# Mutating a minibinder against a Hyphomicrobiales mobile element protein

The target is a mobile element protein from Hyphomicrobiales.

Target sequence: MPTSSCYGLSPTNEEERIYLESLIREDFERCHPDDTFDDLKRRASFSKEDKGLLRDWMAVAARRAAADPARTSRLTTAA

Starting binder sequence: SKSMDYEKIKKEIDKFEEKIEELYKKEGSEDLRIMLAYLIELRILAKNGSVERLERYLNRISSFSDEFESLKKIILRIIRQ

This is the structural model for those sequences.
């Protein structure tokens, strides 16, 4: 039944998150050679500064996705 | 402590980023990609108001190029007013 109290985390939402992360993961790790994006995500659960850092990196990803012709074509084709 | 003048810092980062983005589109080098990545985090740190983290980060990336050393001096001047 409803173990999905986090309803906004559907499989489609997860696929979108994975795509967005792929747009910035390498850049994050380029400026943090001793860190990983996955570790940032983990720290964001208990660090307000890292939560803000994660959010802002994901905002960059969203802006890149909006400008990405492949994503725009994919969304248009899927409709 | 006092919040940084994010709008002034953002404008300087924007100008710098525009130049690097144009070069990256033409050359596509990994160094230019790294510089673009540095700017992403620099903007984030300036926005969060973490002066100590921002200064530490500026010191770290300034050795990457003379352009970043110049950008560091500009930003530190803005922070200190």
């Amino acid at each position: 039944m409803p173990t999905s109290s986090c309803y906004g985390l559907s499989p489609t939402n997860e696929e979108e998150r994975i795509y967005l992360e792929s747009l910035i993961r390498e850049d994050f790790e380029r400026c943090h050679p001793d860190d990983t994006f996955d570790d940032l995500k983990r720290r964001a659960s208990f660090s307000k500064e890292d939560k803000g850092l994660l959010r802002d990196w994901m905002a960059v990803a969203a802006r890149r996705a909006a400008a990405d012709p492949a994503r725009t074509s994919r969304l248009t084709t899927a409709a | 402590s006092k919040s940084m003048d994010y709008e002034k810092i953002k404008k300087e980062i924007d100008k710098f980023e525009e130049k690097i983005e144009e070069l990256y589109k033409k050359e596509g080098s990994e160094d230019l990609r790294i510089m673009l990545a540095y700017l992403i985090e620099l903007r984030i740190l300036a926005k969060n108001g973490s002066v100590e983290r921002l200064e530490r980060y500026l010191n770290r990336i300034s050795s990457f190029s003379d352009e970043f050393e110049s950008l560091k001096k500009i930003i530190l001047r803005i922070i200190r007013q």

Every structure and every effect on binding described here comes from computation, not from an experiment.

## 1. Glutamate 41 to isoleucine and asparagine 48 to aspartate

Both mutations fall in helix 2 of the starting binder, our first parent. Glu41 lies against the target's His32 and hydrogen-bonds to it and to Trp57, while Asn48 only grazes the target's Leu53 and Asp56. In terms of predicted binding, the pair is a large step backward from the parent.

The variant cannot be placed reliably on the target, so there are no new contacts to read. Isoleucine cannot make the glutamate's hydrogen bonds, and aspartate would put a negative charge near the target's Asp56. Either could be responsible.

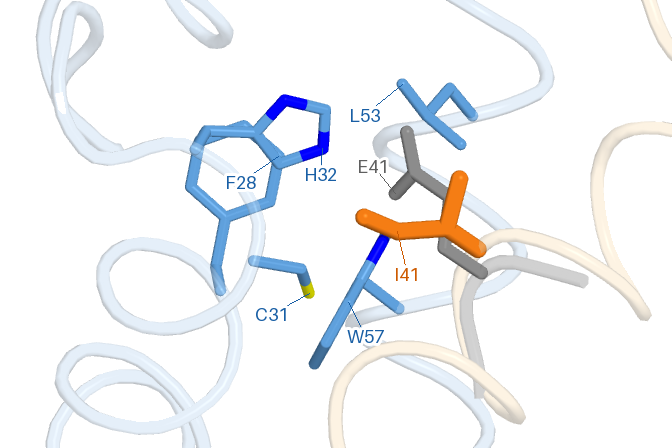
Glutamate 41 to isoleucine, overlaid on the parent's pose, with the old side chain gray, the new one orange, and target Phe28, Cys31, His32, Leu53 and Trp57 blue. Throughout, dashed lines are the polar contacts of just the one model drawn; the text goes by what most predictions agree on, which may be fewer bonds.

## 2. Glutamate 30 to tryptophan and isoleucine 44 to lysine

On the same helix, Glu30 forms a salt bridge with the target's Arg30, and Ile44 rests against the target's Leu53, Asp56 and Trp57. Computed against the parent, the outcome is strongly negative for binding.

No dependable binding mode emerges. Tryptophan gives up a charge pair and lysine brings a charge to a largely hydrophobic patch, but their effects cannot be separated here.

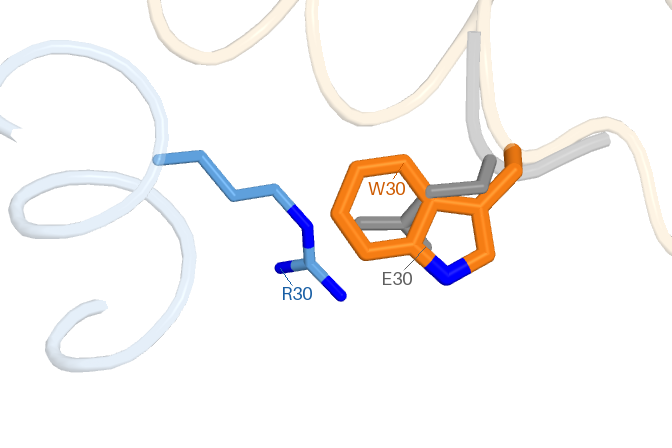
Glutamate 30 to tryptophan, overlaid on the parent's pose beside target Arg30.

## 3. Isoleucine 34 to threonine

Ile34, a helix 2 residue that leans on the target's Arg30, is changed to threonine. The predicted outcome for binding is a large improvement, and this variant becomes the parent.

Thr34 now hydrogen-bonds to that arginine, and in helix 3 the binder's Arg53 gains a salt bridge with the target's Asp50. A small hydroxyl-bearing residue is probably a better neighbour for a charged guanidinium group than a purely hydrocarbon one.

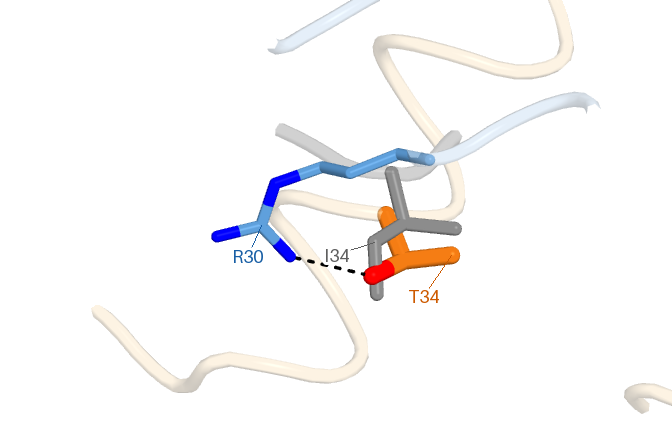
Isoleucine 34 to threonine, beside target Arg30.

## 4. Arginine 33 to proline and isoleucine 44 to valine

Arg33, in helix 2, pairs with the target's Asp27 and lies along the target's Arg30 despite their like charges. Ile44 touches the target's Asp56 and Trp57. Once both mutations are made, the modelled interaction is severely undermined.

The variant has no trustworthy placement. Proline lacks the amide hydrogen a helix needs and may distort the main binding helix, although the shorter valine could also cost some packing.

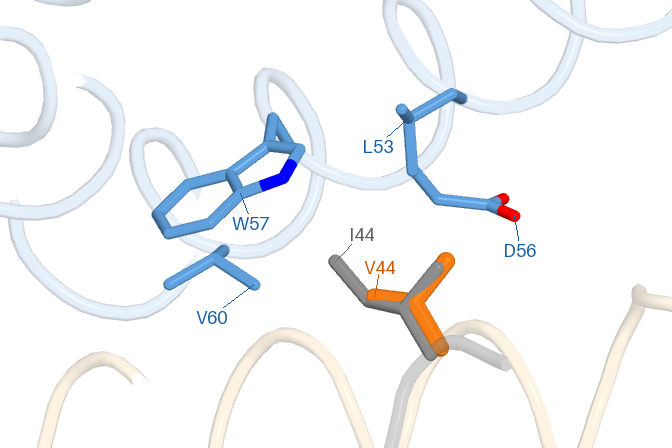
Isoleucine 44 to valine, overlaid on the parent's pose with target Leu53, Asp56, Trp57 and Val60.

## 5. Aspartate 31 to serine and methionine 35 to glutamine

Asp31 and Met35 belong to helix 2, but neither keeps up a contact with the target. With serine and glutamine in place, the binder outperforms the parent in predicted binding, and both mutations are carried forward.

The new residues make no lasting contact either, so the interface does not explain the gain, and neither mutation can take the credit alone.

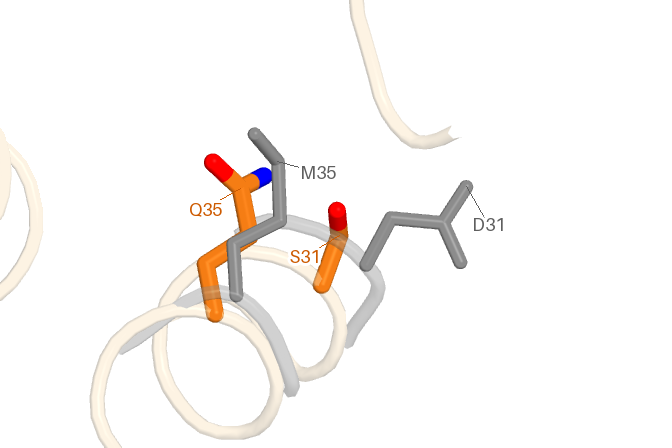
Aspartate 31 to serine and methionine 35 to glutamine, with no target residue near enough to draw.

## 6. Alanine 37 to threonine

Ala37 sits midway along helix 2, its methyl group against the target's Asp27 and Arg30. With threonine substituted, binding is expected to be reduced, and the parent stays.

Thr37 touches the same residues, and the binder's Thr34 adds packing against the target's Arg30, so no lost contact accounts for the decline. My reading is that the space is tight and a β-branched side chain fits less comfortably than a methyl.

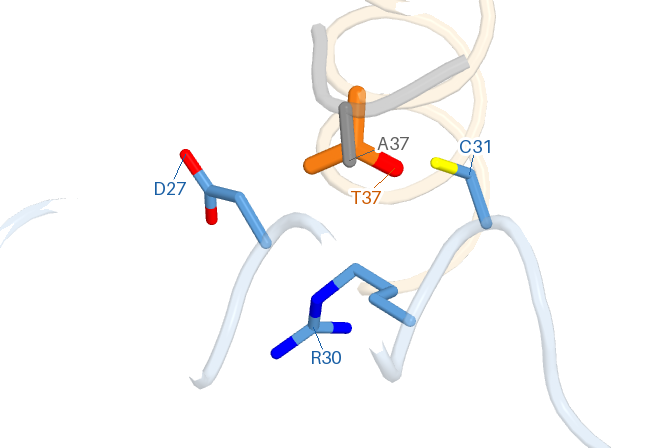
Alanine 37 to threonine, with target Asp27, Arg30 and Cys31.

## 7. Arginine 33 to asparagine and alanine 37 to proline

In the current parent, Arg33 forms salt bridges with the target's Glu26 and Asp27 and runs alongside its Arg30. Ala37 meets the target's Asp27 and Arg30. For predicted binding, the double mutation is a major step backward.

Asn33 hardly reaches the target's Arg30, and Pro37 contacts the target's Asp27 and Cys31. The binder's Tyr38 gains a hydrogen bond to the backbone of target Arg30, but Thr34 loses its hydrogen bond and Ile40 its contact with target Asp27. Both the shortened side chain and a mid-helix proline are plausible causes.

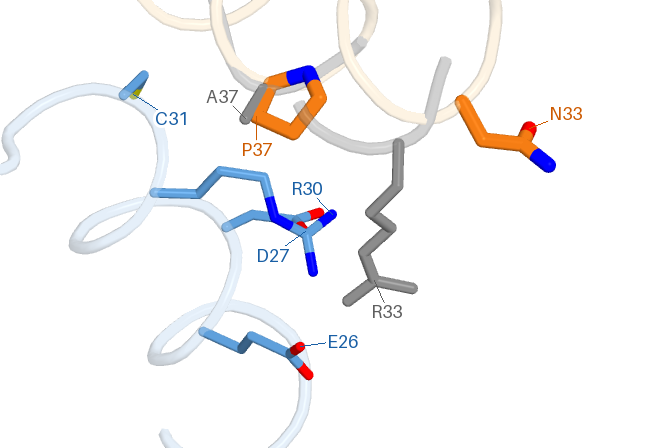
Arginine 33 to asparagine and alanine 37 to proline, with target Glu26, Asp27, Arg30 and Cys31.

## 8. Arginine 33 to isoleucine

Here Arg33, the partner of the target's Glu26, Asp27 and Arg30, is mutated alone. Against the parent, the computed result for binding is sharply negative.

Ile33 still touches the target's Arg30, but the salt bridges are gone, the binder shifts, and Thr34 loses its hydrogen bond. The cause could be the missing charge or isoleucine's short, β-branched shape.

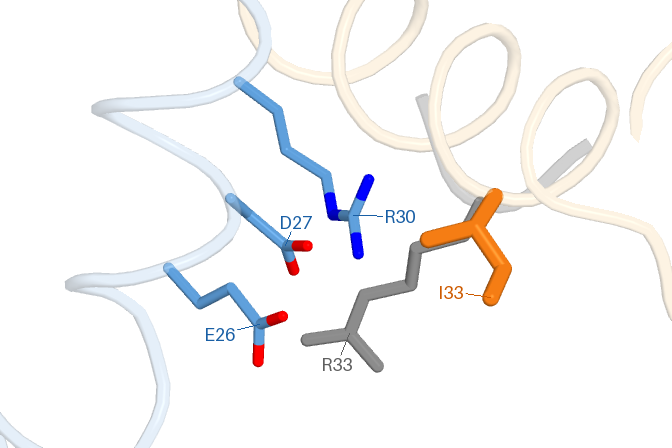
Arginine 33 to isoleucine, with target Glu26, Asp27 and Arg30.

## 9. Arginine 33 to methionine

The same Arg33, bridging to the target's Glu26 and Asp27 and flanking its Arg30, is changed to methionine. The prediction is essentially no change in binding, and the parent keeps its arginine.

Met33 lies against the target's Arg30 without salt bridges, and the Thr34 hydrogen bond survives. This suggests that shape was isoleucine's main problem, and that a long, flexible side chain is enough. Losing the salt bridges may be offset by removing the repulsion between the binder and target arginines.

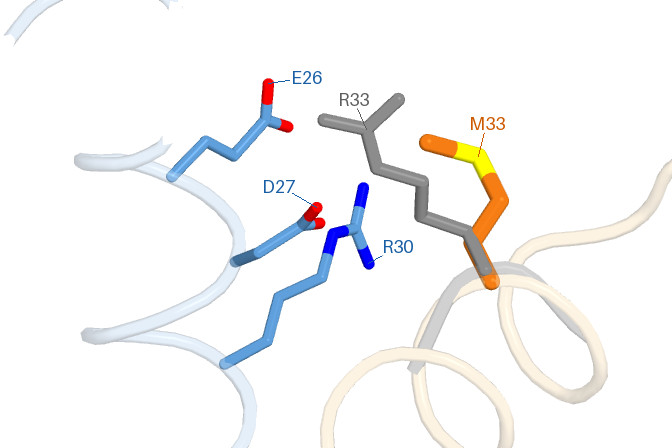
Arginine 33 to methionine, with target Glu26, Asp27 and Arg30.

## 10. Alanine 37 to histidine

This variant puts an imidazole ring where the Ala37 methyl meets the target's Asp27 and Arg30. Once the mutation is made, the predicted interaction is badly weakened.

No reliable complex is obtained. Taken with the threonine result, this points to limited room, with a rigid ring probably keeping helix 2 from seating.

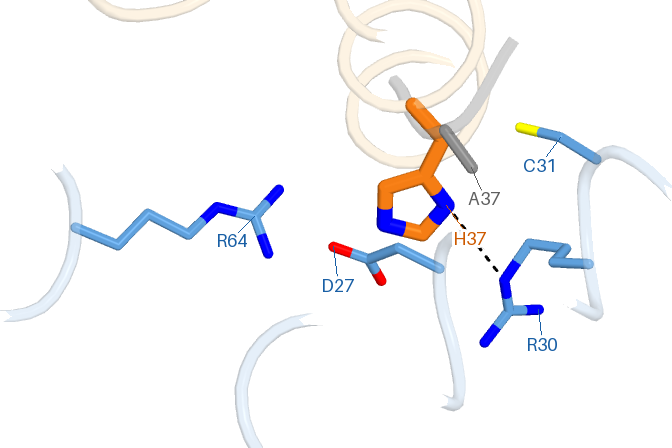
Alanine 37 to histidine, with target Asp27, Arg30, Cys31 and Arg64.

## 11. Isoleucine 44 to tryptophan

Ile44 nestles among the target's Leu53, Asp56 and Trp57. With tryptophan in its place, the binder falls far short of the parent in computed binding.

The variant's position on the target is too uncertain to give contacts. Hydrophobicity alone seems insufficient here, and the indole is probably too large for a site that accommodates isoleucine.

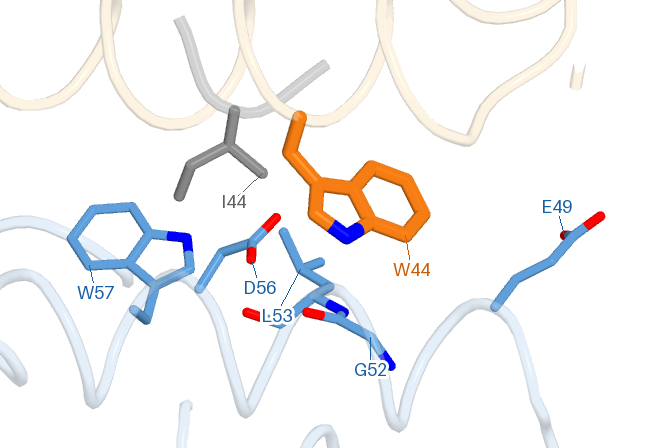
Isoleucine 44 to tryptophan, with target Glu49, Gly52, Leu53, Asp56 and Trp57.

## 12. Serine 50 to leucine

Ser50 lies in the loop between the binder's helices 2 and 3 and has no consistent contact with the target. With leucine substituted, binding is expected to be enhanced, and this variant becomes the parent.

Leu50 reaches the target's Glu49 and Leu53. The binder's Glu41, Leu45 and Lys47 also gain packing against the target's Cys31, Leu53 and Asp56, respectively, while Ile40 lets go of target Asp27. The leucine likely extends the hydrophobic part of the interface around the target's Leu53.

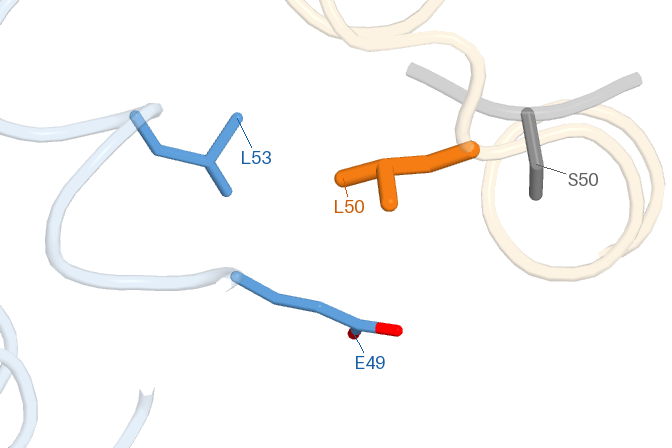
Serine 50 to leucine, with target Glu49 and Leu53.

## 13. Glutamate 41 to glutamine and arginine 53 to isoleucine

Glu41 touches the target's Cys31 and His32 and hydrogen-bonds to its His32 and Trp57. Arg53, in helix 3, forms salt bridges with the target's Glu49 and Asp50, close to the target's like-charged Arg43. In terms of modelled binding, this variant is a long step back from the parent.

The binder docks differently, with Gln41 against the target's Cys31 and Trp57 and Ile53 against its Asp56. The original hydrogen bonds and salt bridges at these positions are gone, and either loss could drive the rearrangement.

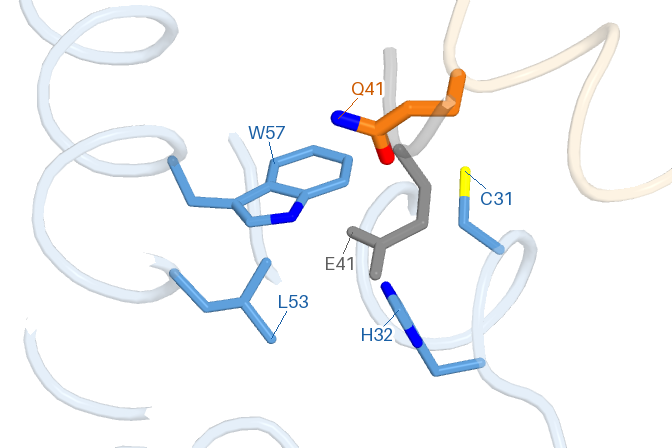
Glutamate 41 to glutamine, with target Cys31, His32, Leu53 and Trp57.

## 14. Tyrosine 57 to leucine

The binder's Tyr57, in helix 3, hydrogen-bonds to the backbone of the target's Cys31. Computed against the parent, the leucine variant is about flat for binding, so tyrosine stays.

Leu57 only brushes that cysteine, but the binder's Arg60 now hydrogen-bonds to its backbone. The binder's Arg53 also settles against the target's Glu49 and is no longer close to its Arg43. These adjustments may compensate for the missing hydroxyl.

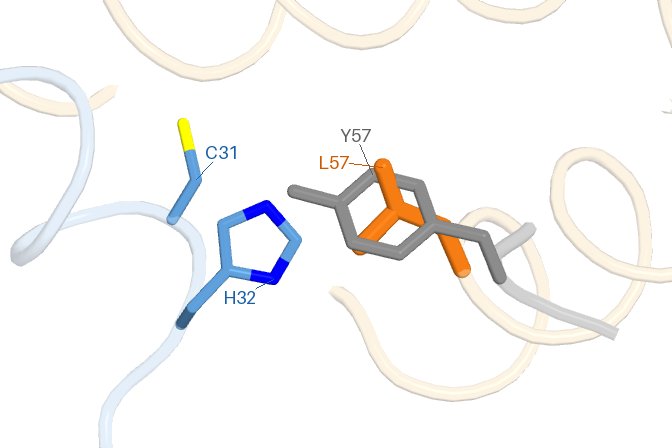
Tyrosine 57 to leucine, with target Cys31 and His32.

## 15. Alanine 37 to methionine

Ala37, still against the target's Asp27 and Arg30, is changed to the longer, flexible methionine. The predicted outcome for binding is a decline.

Met37 keeps those neighbours, and Thr34 adds packing against the target's Arg30. However, the binder's Arg33 loses its salt bridge to target Glu26 and its packing against target Arg30, and Lys47 no longer rests on target Asp56. Methionine can probably bend aside more easily than histidine, but its bulk still seems to disturb the fit.

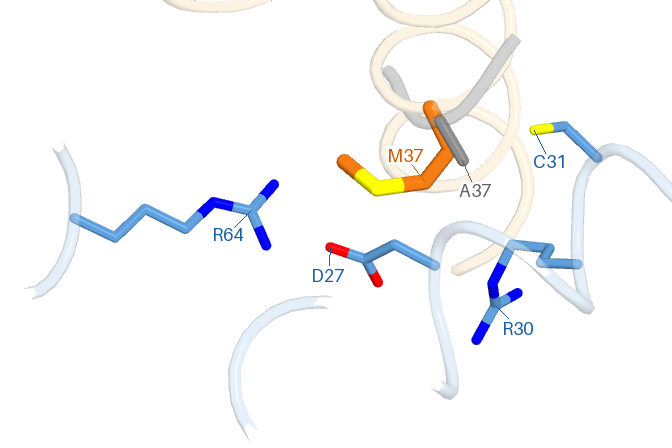
Alanine 37 to methionine, with target Asp27, Arg30, Cys31 and Arg64.

## 16. Glutamate 41 to isoleucine

This time Glu41, which touches the target's Cys31 and hydrogen-bonds to its His32 and Trp57, is mutated alone. Once isoleucine is introduced, the computed interaction is greatly undermined.

The binder takes a different pose, with Ile41 against the target's Asp56, Trp57 and Val60. The carboxylate's directional hydrogen bonds probably hold helix 2 in register, something hydrophobic contact does not reproduce.

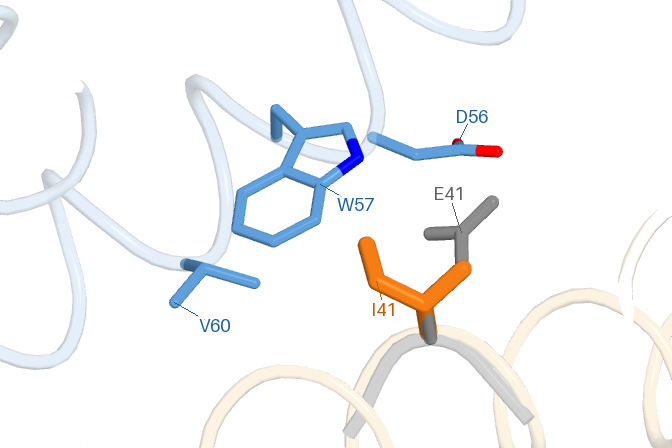
Glutamate 41 to isoleucine, with the parent overlaid on the new pose beside target Asp56, Trp57 and Val60.

## The best design and what the target favors

The best design is variant 12, whose predicted binding is far better than that of the starting binder and whose interface is modelled with confidence. It carries aspartate 31 to serine, isoleucine 34 to threonine, methionine 35 to glutamine and serine 50 to leucine.

Final binder sequence: SKSMDYEKIKKEIDKFEEKIEELYKKEGSESLRTQLAYLIELRILAKNGLVERLERYLNRISSFSDEFESLKKIILRIIRQ

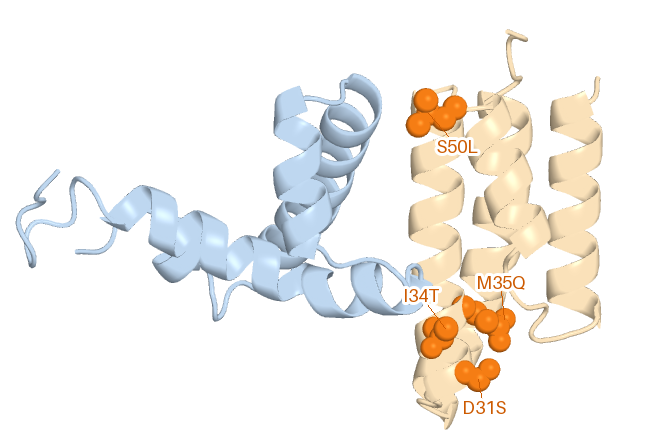
The final complex, with the target pale blue, the binder pale orange and the side chains that differ from the start as orange spheres.

The predictions favor an interface carried by helix 2, centred on a glutamate at position 41 that hydrogen-bonds to the target's His32 and Trp57. Around the target's Asp27 and Arg30, they favor a small hydrogen-bonding residue at binder position 34, alanine at 37, and a long, flexible side chain at 33, either arginine or methionine. The binder's Glu30 and Arg53 supply complementary charges, although neither is tested alone.

Around the target's Leu53, the preference is for medium-sized aliphatic residues on the binder, with isoleucine at 44 and leucine at 50. Position 57 accepts tyrosine or leucine, and Ser31 and Gln35 are favored as a pair for reasons the contacts do not reveal.

The predictions argue against replacing Glu41, enlarging Ala37, or placing isoleucine at 33 or tryptophan at 44. Proline in helix 2 and lysine at 44 also look unfavorable, though that evidence comes only from double mutations.